The target is the beta subunit of a bacterial C-deglycosylation enzyme: MFDNYVFSENSCKNVLNKDGKIDGFQMKTLITYYRGVPVSMVHDVRVEVDGVEVPRESIKFSPNGEDYFTLDEMETVTTYRWEYGEEATVFVEREGGLSKGEHDVKLTTVLRVAYIPVPFEGTRTRKVVIE

The starting binder is an antibody Fv, numbered sequentially along each chain: VH: QVQLQQSGPRLVRPSQTLSLTCAISGDSISGRNSLWSWIRQSPSRGLEWLGRTAVYFGGENDYAVSVKSRITVNPDTSRNQFTLQLNSVTPEDTALYYCAREYIYPYAIIFDYWGQGTLVTVSS VL: QSALTQPASVSGSPGQSITISCTGTSSDVGRHNRATWYQQHPDKAPKVLLYYVSKRASGVSSRFSGSKSGNTASLTISGLQAEDQADYHCSSETSDDLDVFGGGTKLTVL

The predicted pose of the binder on its target:
């Protein structure tokens, strides 16, 4: 049920930098919990493109579309929150982004909520068409 | 088809504990997308959400600030039901009490199924 | 006092449009688009009409529409019909993820 929230429909696209060049791609995700959490509770984010996992260090997470954190940075981010019903952005640094054509893109998010021993994991694969 | 069936006493004396039960059919109390709430309604205050339990997720229940010191919501997974206990009641606690399912959608959490309601009078 | 402010009553004639307001704060209605409307007929439990400000629940007529500006959500009923006579309740969530309701509005169809 929550796995349908993990990867927002039609949200995956290449991203242009300030120089007008594609420096990665992004997608949107909704929280797999019934309330907001501080970013430090986002335990892991994983992305696969056509069955190949992207490097962990290439992934950035933003709870608000403005402030971006690497996965290592997120462990100590207690002052930014990912709120229920608000899309967060997962950005993958990749020179040239996704190539033209169809791709299978798989997004996995893992929440570890304080005082709850079981992590909340969601995963979803979508077919993405780059024009 | 989800149905919520309430039971419990309709008359409670001041300072005693109000205790109500909500039996669930057509859904599991442990469902991932379901939270289970108590809501009351009075002419003077309208609808007032009291508290909820989120059995699948675990953790602490959420309670309205106005009743937090007096309320307990207890799930019973073996009987697929949950209870309200409201301690130290006063006549101001006289209301129509509902149990309700809060169902989790991508952009909203909605009270989509309600019990039949129980009018509880607090009076000596 | 209810957490969200609604007019106590509103009236209209068959065929007219009416609007019911629901005013909260920047910490609930104004925080984001989590505003929900319920219709309640006498002696019945509330029934969801709109959620996420403007999305209609299954089976709800397109005569019901919703909007939000700042800290105020609005329910509009067009083409008013006799069966629309009911109580209307708005709800939202606080920044602490607690549910809050408005005081309710009695709609009378004259």
């Amino acid at each position: 049920m929550f796995d349908n929230y993990v990867f927002s429909e039609n949200s995956c696209k290449n991203v242009l930098n300030k120089d007008g060049k594609i420096d990665g791609f992004q997608m949107k995700t909704l929280i797999t919990y019934y309330r907001g959490v501080p970013v430090s509770m986002v335990h892991d984010v994983r992305v696969e493109v056509d069955g190949v996992e992207v490097p962990r260090e290439s992934i950035k997470f933003s709870p608000n579309g403005e402030d971006y954190f690497t996965l290592d940075e997120m462990e100590t981010v207690t002052t930014y929150r990912w709120e229920y019903g608000e899309e967060a952005t997962v950005f993958v640094e990749r020179e040239g982004g996704l190539s033209k054509g169809e791709h299978d893109v798989k997004l996995t998010t893992v929440l570890r909520v304080a005082y709850i021993p079981v992590p909340f994991e969601g995963t979803r694969t979508r077919k993405v068409v780059i024009e | 088809q989800v149905q919520l069936q309430q039971s419990g006493p309709r008359l409670v004396r001041p300072s005693q504990t109000l205790s109500l039960t909500c039996a669930i059919s057509g859904d599991s109390i442990s469902g991932r997308n379901s939270l289970w709430s108590w809501i009351r309604q009075s002419p003077s205050r309208g609808l007032e959400w009291l508290g909820r339990t989120a059995v699948y997720f675990g953790g602490e229940n959420d309670y309205a600030v106005s009743v937090k010191s007096r309320i307990t919501v207890n799930p019973d997974t073996s009987r697929n039901q949950f209870t309200l206990q409201l301690n130290s009641v006063t006549p101001e606690d006289t209301a129509l009490y509902y149990c309700a399912r809060e169902y989790i959608y991508p952009y909203a959490i909605i009270f989509d199924y309600w019990g039949q309601g129980t009018l509880v009078t607090v009076s000596s | 006092q209810s957490a969200l402010t609604q007019p106590a009553s509103v009236s209209g004639s068959p065929g007219q449009s009416i609007t019911i307001s629901c005013t909260g704060t920047s910490s609930d209605v104004g925080r984001h688009n989590r505003a929900t409307w319920y219709q309640q007929h006498p002696d019945k439990a509330p029934k969801v009409l709109l959620y996420y400000v403007s999305k209609r629940a299954s089976g709800v007529s397109s005569r019901f529409s919703g909007s939000k500006s700042g800290n105020t959500a609005s329910l509009t009923i067009s083409g008013l019909q006799a069966e629309d006579q009911a109580d209307y309740h708005c709800s939202s969530e606080t920044s602490d993820d607690l549910d809050v309701f408005g005081g309710g509005t009695k709609l009378t169809v004259l």

All structures and binding changes here come from a computational model assessing predicted interfaces, not from measurement.

In the starting design, our first reference, heavy-chain Tyr105 makes a backbone hydrogen bond to target Tyr84. What does Tyr105Thr do to affinity?

Predicted affinity stays about the same, and the reference stands. Threonine keeps the bond, which needs no aromatic ring.

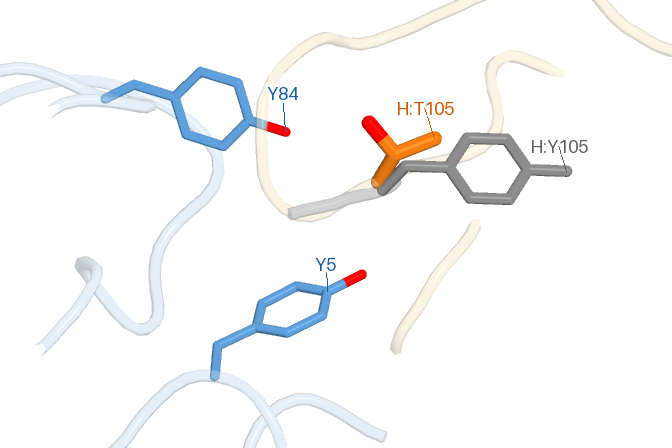
Heavy-chain Tyr105Thr near target Tyr5 and Tyr84, with the old side chain gray, the new one orange and target residues blue. The close-ups each come from a single predicted structure, whose polar contacts are dashed; a bond that most other predictions lack is treated as absent in the text.

Light-chain Glu93 has no lasting contact with the target. Is the Glu93Arg mutant at least as good as the reference?

Yes, it is predicted to surpass it, and becomes the reference. Arginine hydrogen-bonds to the backbone of target Tyr34. Light-chain Asp97 gains a salt bridge to target Arg35, while light-chain Arg31 and Arg34 switch to target Glu86. A long hydrogen-bond donor probably reaches a backbone carbonyl that glutamate cannot use.

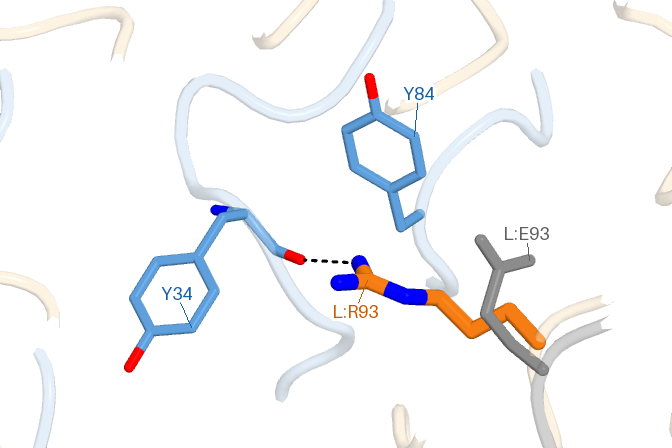
Light-chain Glu93Arg with target Tyr34 and Tyr84.

Heavy-chain Asn33 grazes target Met1 and Phe2, heavy-chain Phe57 nestles against target Phe2, Tyr33, Tyr34 and Phe120, and light-chain Arg31 pairs with target Glu86. Should we worry about heavy-chain Asn33Val/Phe57Lys with light-chain Arg31Tyr?

Yes, binding is predicted to worsen greatly. Val33 makes no steady contact and Lys57 retains only target Phe120, although Tyr31 engages target Glu83. Putting a charge into an aromatic cluster is a plausible cause, but the three effects are not separated.

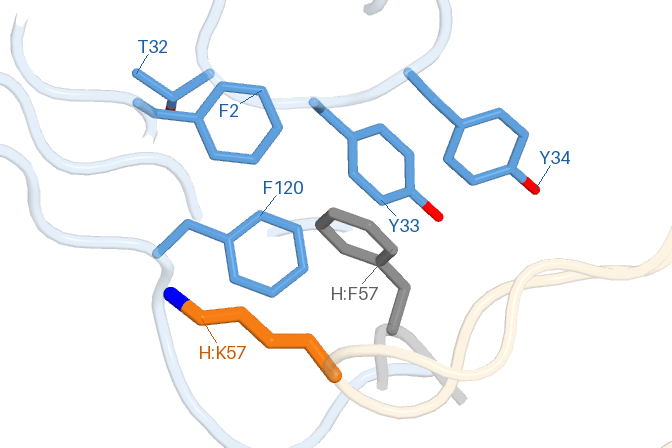
Heavy-chain Phe57Lys with target Phe2, Thr32, Tyr33, Tyr34 and Phe120.

If heavy-chain Phe57Ala alone removes the ring from those four target aromatics, is the complex more or less stable?

Far less stable, in the model. Alanine still touches target Tyr33 and Tyr34 but loses Phe2 and Phe120, suggesting that a methyl group cannot span the cluster.

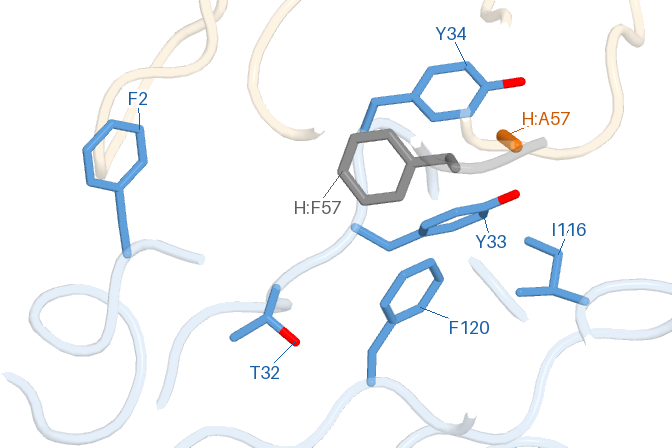
Heavy-chain Phe57Ala with target Phe2, Thr32, Tyr33, Tyr34, Ile116 and Phe120.

Heavy-chain Ala54, in CDR-H2, rests against target Tyr34. Does Ala54Ile damage the interface?

Yes, predicted binding suffers. Isoleucine still meets target Tyr34, but heavy-chain Arg52 now lies near the like-charged target Arg35, and light-chain Asp97 loses its bond to target Gly36. The extra bulk may shift how the binder sits.

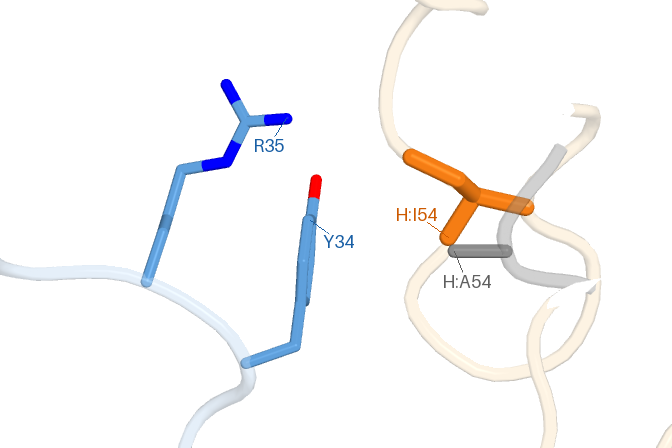
Heavy-chain Ala54Ile with target Tyr34 and Arg35.

At that same contact with target Tyr34, is heavy-chain Ala54Phe tolerated without loss of affinity?

No, the computed loss is large. The ring touches target Tyr34, but light-chain Arg34 and Asp97 lose their respective bonds to target Glu86 and Gly36. The penalty grows from isoleucine to phenylalanine, which suggests a tight space.

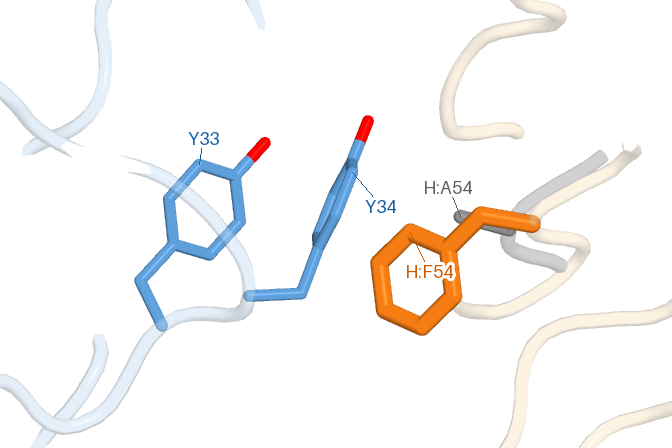
Heavy-chain Ala54Phe with target Tyr33 and Tyr34.

Light-chain Asp97 forms a salt bridge with target Arg35 and bonds to the Gly36 backbone, but sits near target Glu83. How does Asp97Ser affect affinity?

It leaves modelled affinity about unchanged and is not kept. Serine only brushes target Arg35 and Gly36. Relief from repulsion by Glu83 may offset the lost bonds.

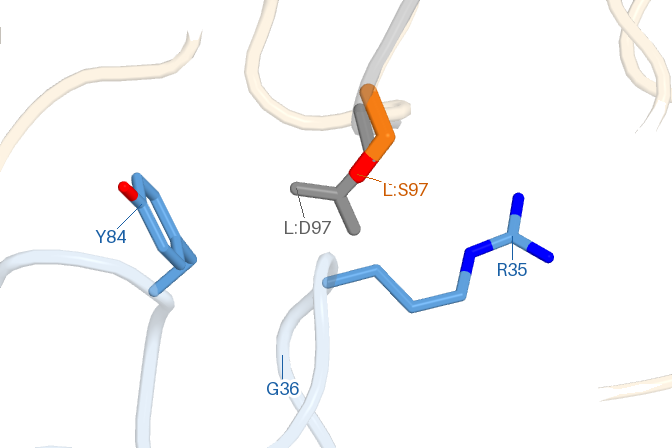
Light-chain Asp97Ser with target Arg35, Gly36 and Tyr84.

Heavy-chain Tyr107 touches target Leu30 and hydrogen-bonds to Glu87, while light-chain Arg31 and His32 both contact target Glu86. Does heavy-chain Tyr107His with light-chain Arg31Tyr/His32Tyr at least match the reference?

Yes, it is predicted to bind better, and all three substitutions enter the reference. His107 keeps target Leu30 and bonds to the Gly85 backbone. Tyr31 lies against target Glu83 and hydrogen-bonds to it, while Tyr32 covers Glu83 and Glu86. Light-chain Arg34 moves to target Glu83, and light-chain Tyr52 picks up Glu86. Fuller coverage of this acidic loop may explain the gain, though no single substitution can be credited.

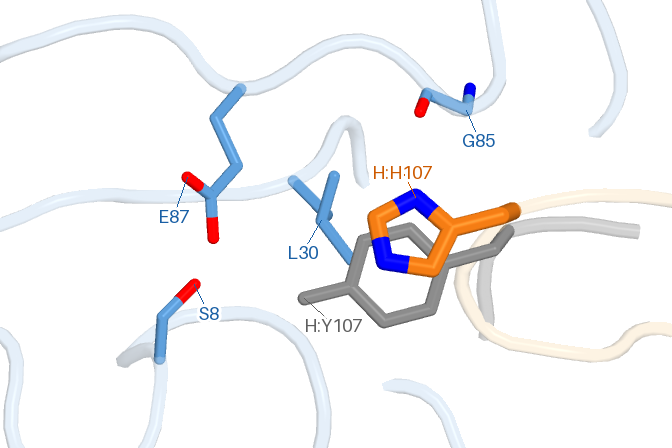
Heavy-chain Tyr107His with target Ser8, Leu30, Gly85 and Glu87.

Heavy-chain Asn33 and Ala54 touch target Met1 and Tyr34 respectively, and light-chain Tyr31 holds target Glu83. Might heavy-chain Asn33Tyr/Ala54Ile with light-chain Tyr31Arg wreck binding?

Yes, predicted binding falls sharply. The new tyrosine bonds to the backbone of target Met1 and Phe2, and Arg31 pairs with target Glu83, yet light-chain Tyr52 loses target Glu86. Ala54Ile, harmful alone, probably contributes.

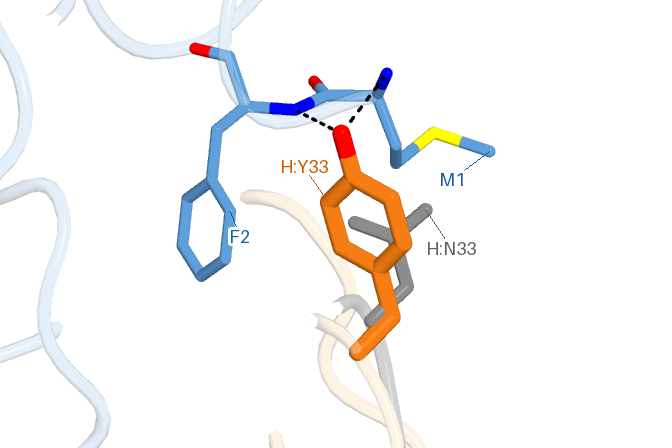
Heavy-chain Asn33Tyr with target Met1 and Phe2.

Heavy-chain Phe57 still contacts target Phe2, Tyr33, Tyr34 and Phe120. Would Phe57Leu make the complex more or less stable?

Less stable, by prediction. Leucine reaches only target Tyr34. Hydrophobicity alone seems insufficient where a broad, flat ring can meet several partners.

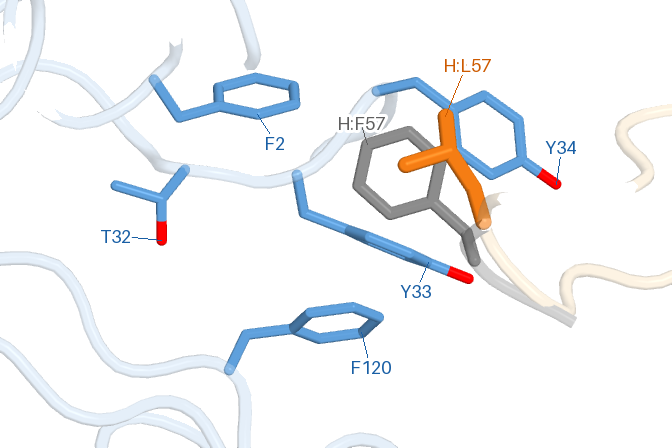
Heavy-chain Phe57Leu with target Phe2, Thr32, Tyr33, Tyr34 and Phe120.

Light-chain Tyr31 offers target Glu83 both a packing surface and a hydrogen bond. Does Tyr31Asn harm the interface?

Yes, binding is expected to weaken. Asparagine makes no lasting contact, and light-chain Tyr32 and Tyr52 lose target Glu86. Although polar, it is probably too short to secure this loop.

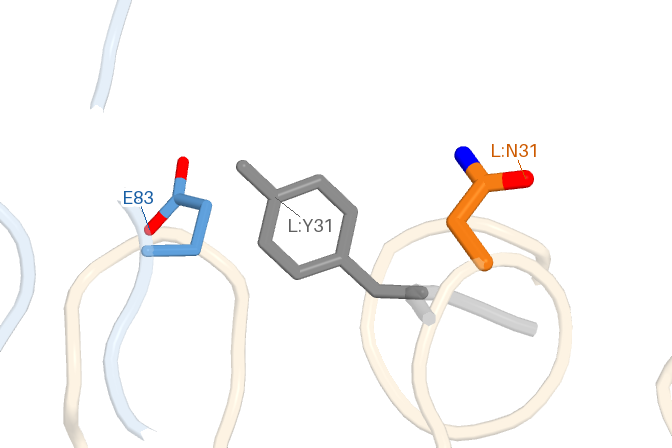
Light-chain Tyr31Asn with target Glu83.

Heavy-chain His107, in CDR-H3, touches target Leu30 and bonds to the Gly85 backbone. Is His107Leu tolerated?

Yes, with predicted affinity about unchanged, so the reference stays. Leucine merely skims target Tyr84 and Gly85, suggesting that the histidine's contacts contribute little.

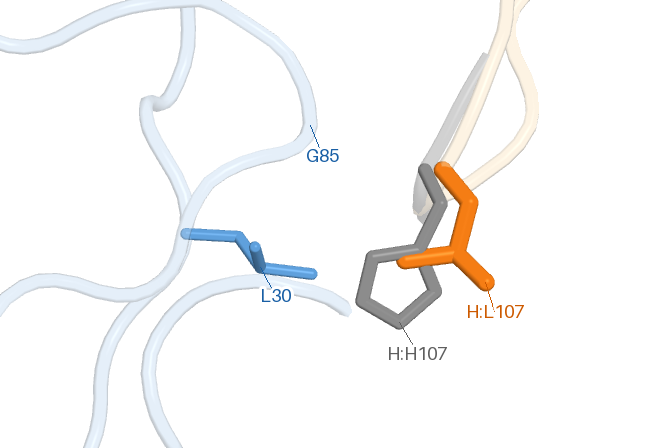
Heavy-chain His107Leu with target Leu30 and Gly85.

Light-chain Tyr31 holds target Glu83, light-chain Arg93 now only grazes target Tyr34, and light-chain Asp96 makes a backbone hydrogen bond to target Arg35. What does Tyr31Arg/Arg93Trp/Asp96Ala do to affinity?

It lowers computed affinity. Arg31 pairs with target Glu83 and Trp93 leans on target Tyr34, but Ala96 loses contact. Light-chain Tyr32 and Arg34 also let go of the target's glutamates. These losses may outweigh the gains, though the blame cannot be apportioned.

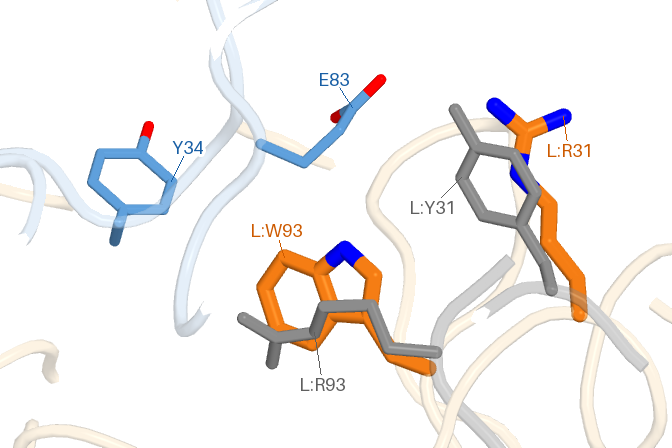
Light-chain Tyr31Arg/Arg93Trp with target Tyr34 and Glu83.

Heavy-chain Gly58 brushes target Tyr34 and Ile116, heavy-chain Tyr105 bonds to target Tyr84, and heavy-chain Ile109 touches both of those target tyrosines. Does Gly58Asn/Tyr105Phe/Ile109Met measure up to the reference?

No, it is predicted to fall short. Asn58 grazes target Ile116, Phe105 keeps its backbone bond and adds target Tyr5, and Met109 retains only target Tyr84. Lost packing against Tyr34 may matter, but no substitution is isolated.

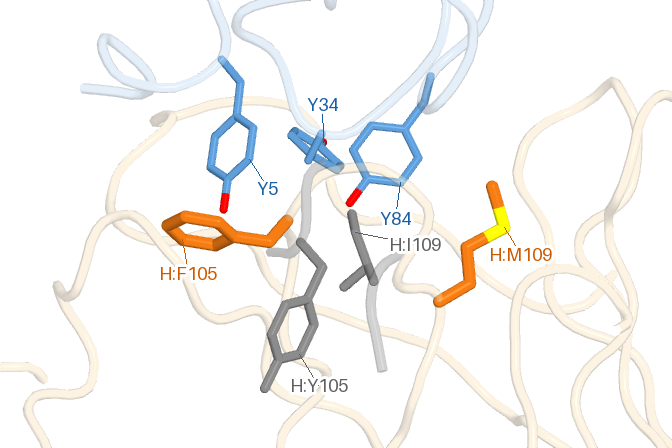
Heavy-chain Tyr105Phe/Ile109Met with target Tyr5, Tyr34 and Tyr84.

Light-chain Tyr32 lies against target Glu83 and Glu86. Is the reversion Tyr32His cause for worry?

No, it seems to leave predicted binding alone, and the reference keeps tyrosine. Histidine touches both glutamates, so either ring apparently serves.

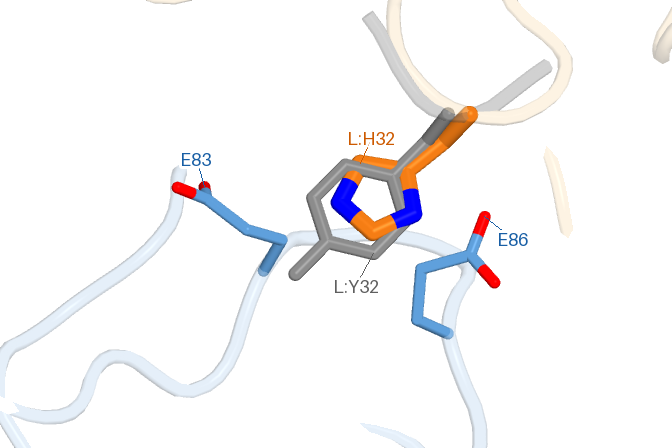
Light-chain Tyr32His with target Glu83 and Glu86.

Heavy-chain Ile104 contacts target Phe2 and Tyr84 and makes a backbone hydrogen bond to Tyr5. With Ile104Met, is the complex more or less stable?

More stable in the model, and this mutant becomes the reference. Methionine gives up target Phe2 and Tyr5 and lies against both Tyr34 and Tyr84. Its flexible, unbranched chain may fit these rings better. Meanwhile, heavy-chain His107 loses target Leu30, and light-chain Asp97 trades its salt bridge for a bond to target Gly36.

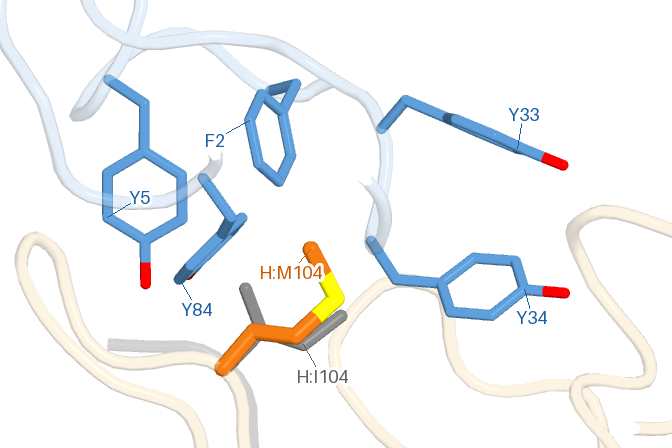
Heavy-chain Ile104Met with target Phe2, Tyr5, Tyr33, Tyr34 and Tyr84.

Light-chain Asp97 now touches target Arg35 and bonds to the Gly36 backbone, still close to Glu83. Does Asp97Glu damage the interface?

No, predicted binding holds, and the reference is unchanged. Glutamate preserves both the contacts and the nearby like charge, so the extra length appears unimportant.

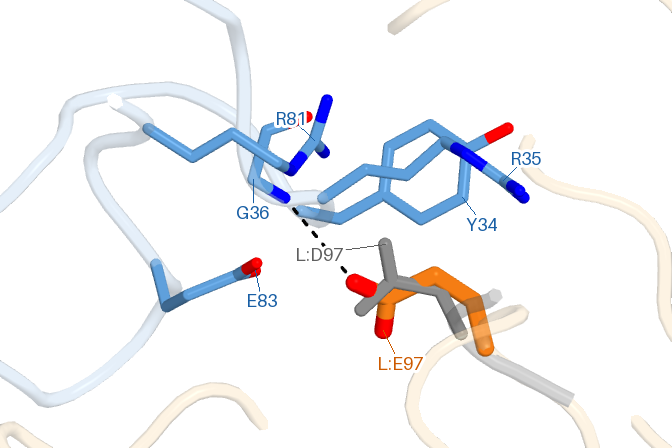
Light-chain Asp97Glu with target Tyr34, Arg35, Gly36, Arg81 and Glu83.

The best design carries heavy-chain Ile104Met/Tyr107His and light-chain Arg31Tyr/His32Tyr/Glu93Arg, and is predicted to bind far better than the start: VH: QVQLQQSGPRLVRPSQTLSLTCAISGDSISGRNSLWSWIRQSPSRGLEWLGRTAVYFGGENDYAVSVKSRITVNPDTSRNQFTLQLNSVTPEDTALYYCAREYMYPHAIIFDYWGQGTLVTVSS VL: QSALTQPASVSGSPGQSITISCTGTSSDVGYYNRATWYQQHPDKAPKVLLYYVSKRASGVSSRFSGSKSGNTASLTISGLQAEDQADYHCSSRTSDDLDVFGGGTKLTVL

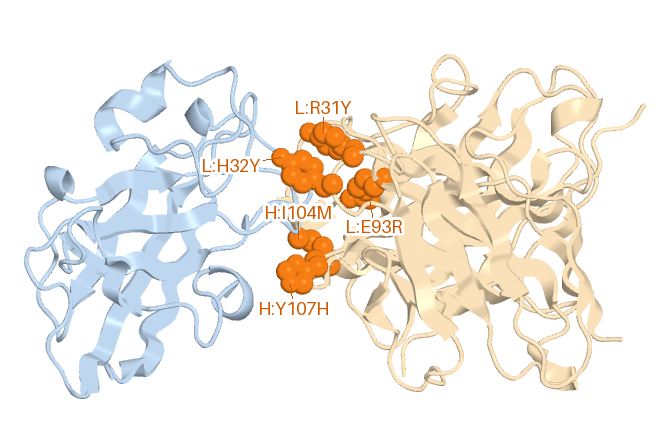
The final complex, with the target pale blue, the binder pale orange and side chains that differ from the start as orange spheres.

The predictions favor a binder that fits closely around the target's aromatic residues, especially Tyr34 and Tyr84. That means phenylalanine at heavy-chain 57, a small residue such as alanine at heavy-chain 54, and methionine at heavy-chain 104. They also favor arginine over glutamate at light-chain 93, within reach of the target's Tyr34 backbone, and tyrosine at light-chain 31 to cover and hydrogen-bond to target Glu83.

Heavy-chain 105 and 107 and light-chain 32 and 97 tolerate the single substitutions tried, even where bonds are lost. The changes to avoid, as modelled, are adding bulk at heavy-chain 54, removing the ring at heavy-chain 57, and placing a short polar side chain at light-chain 31.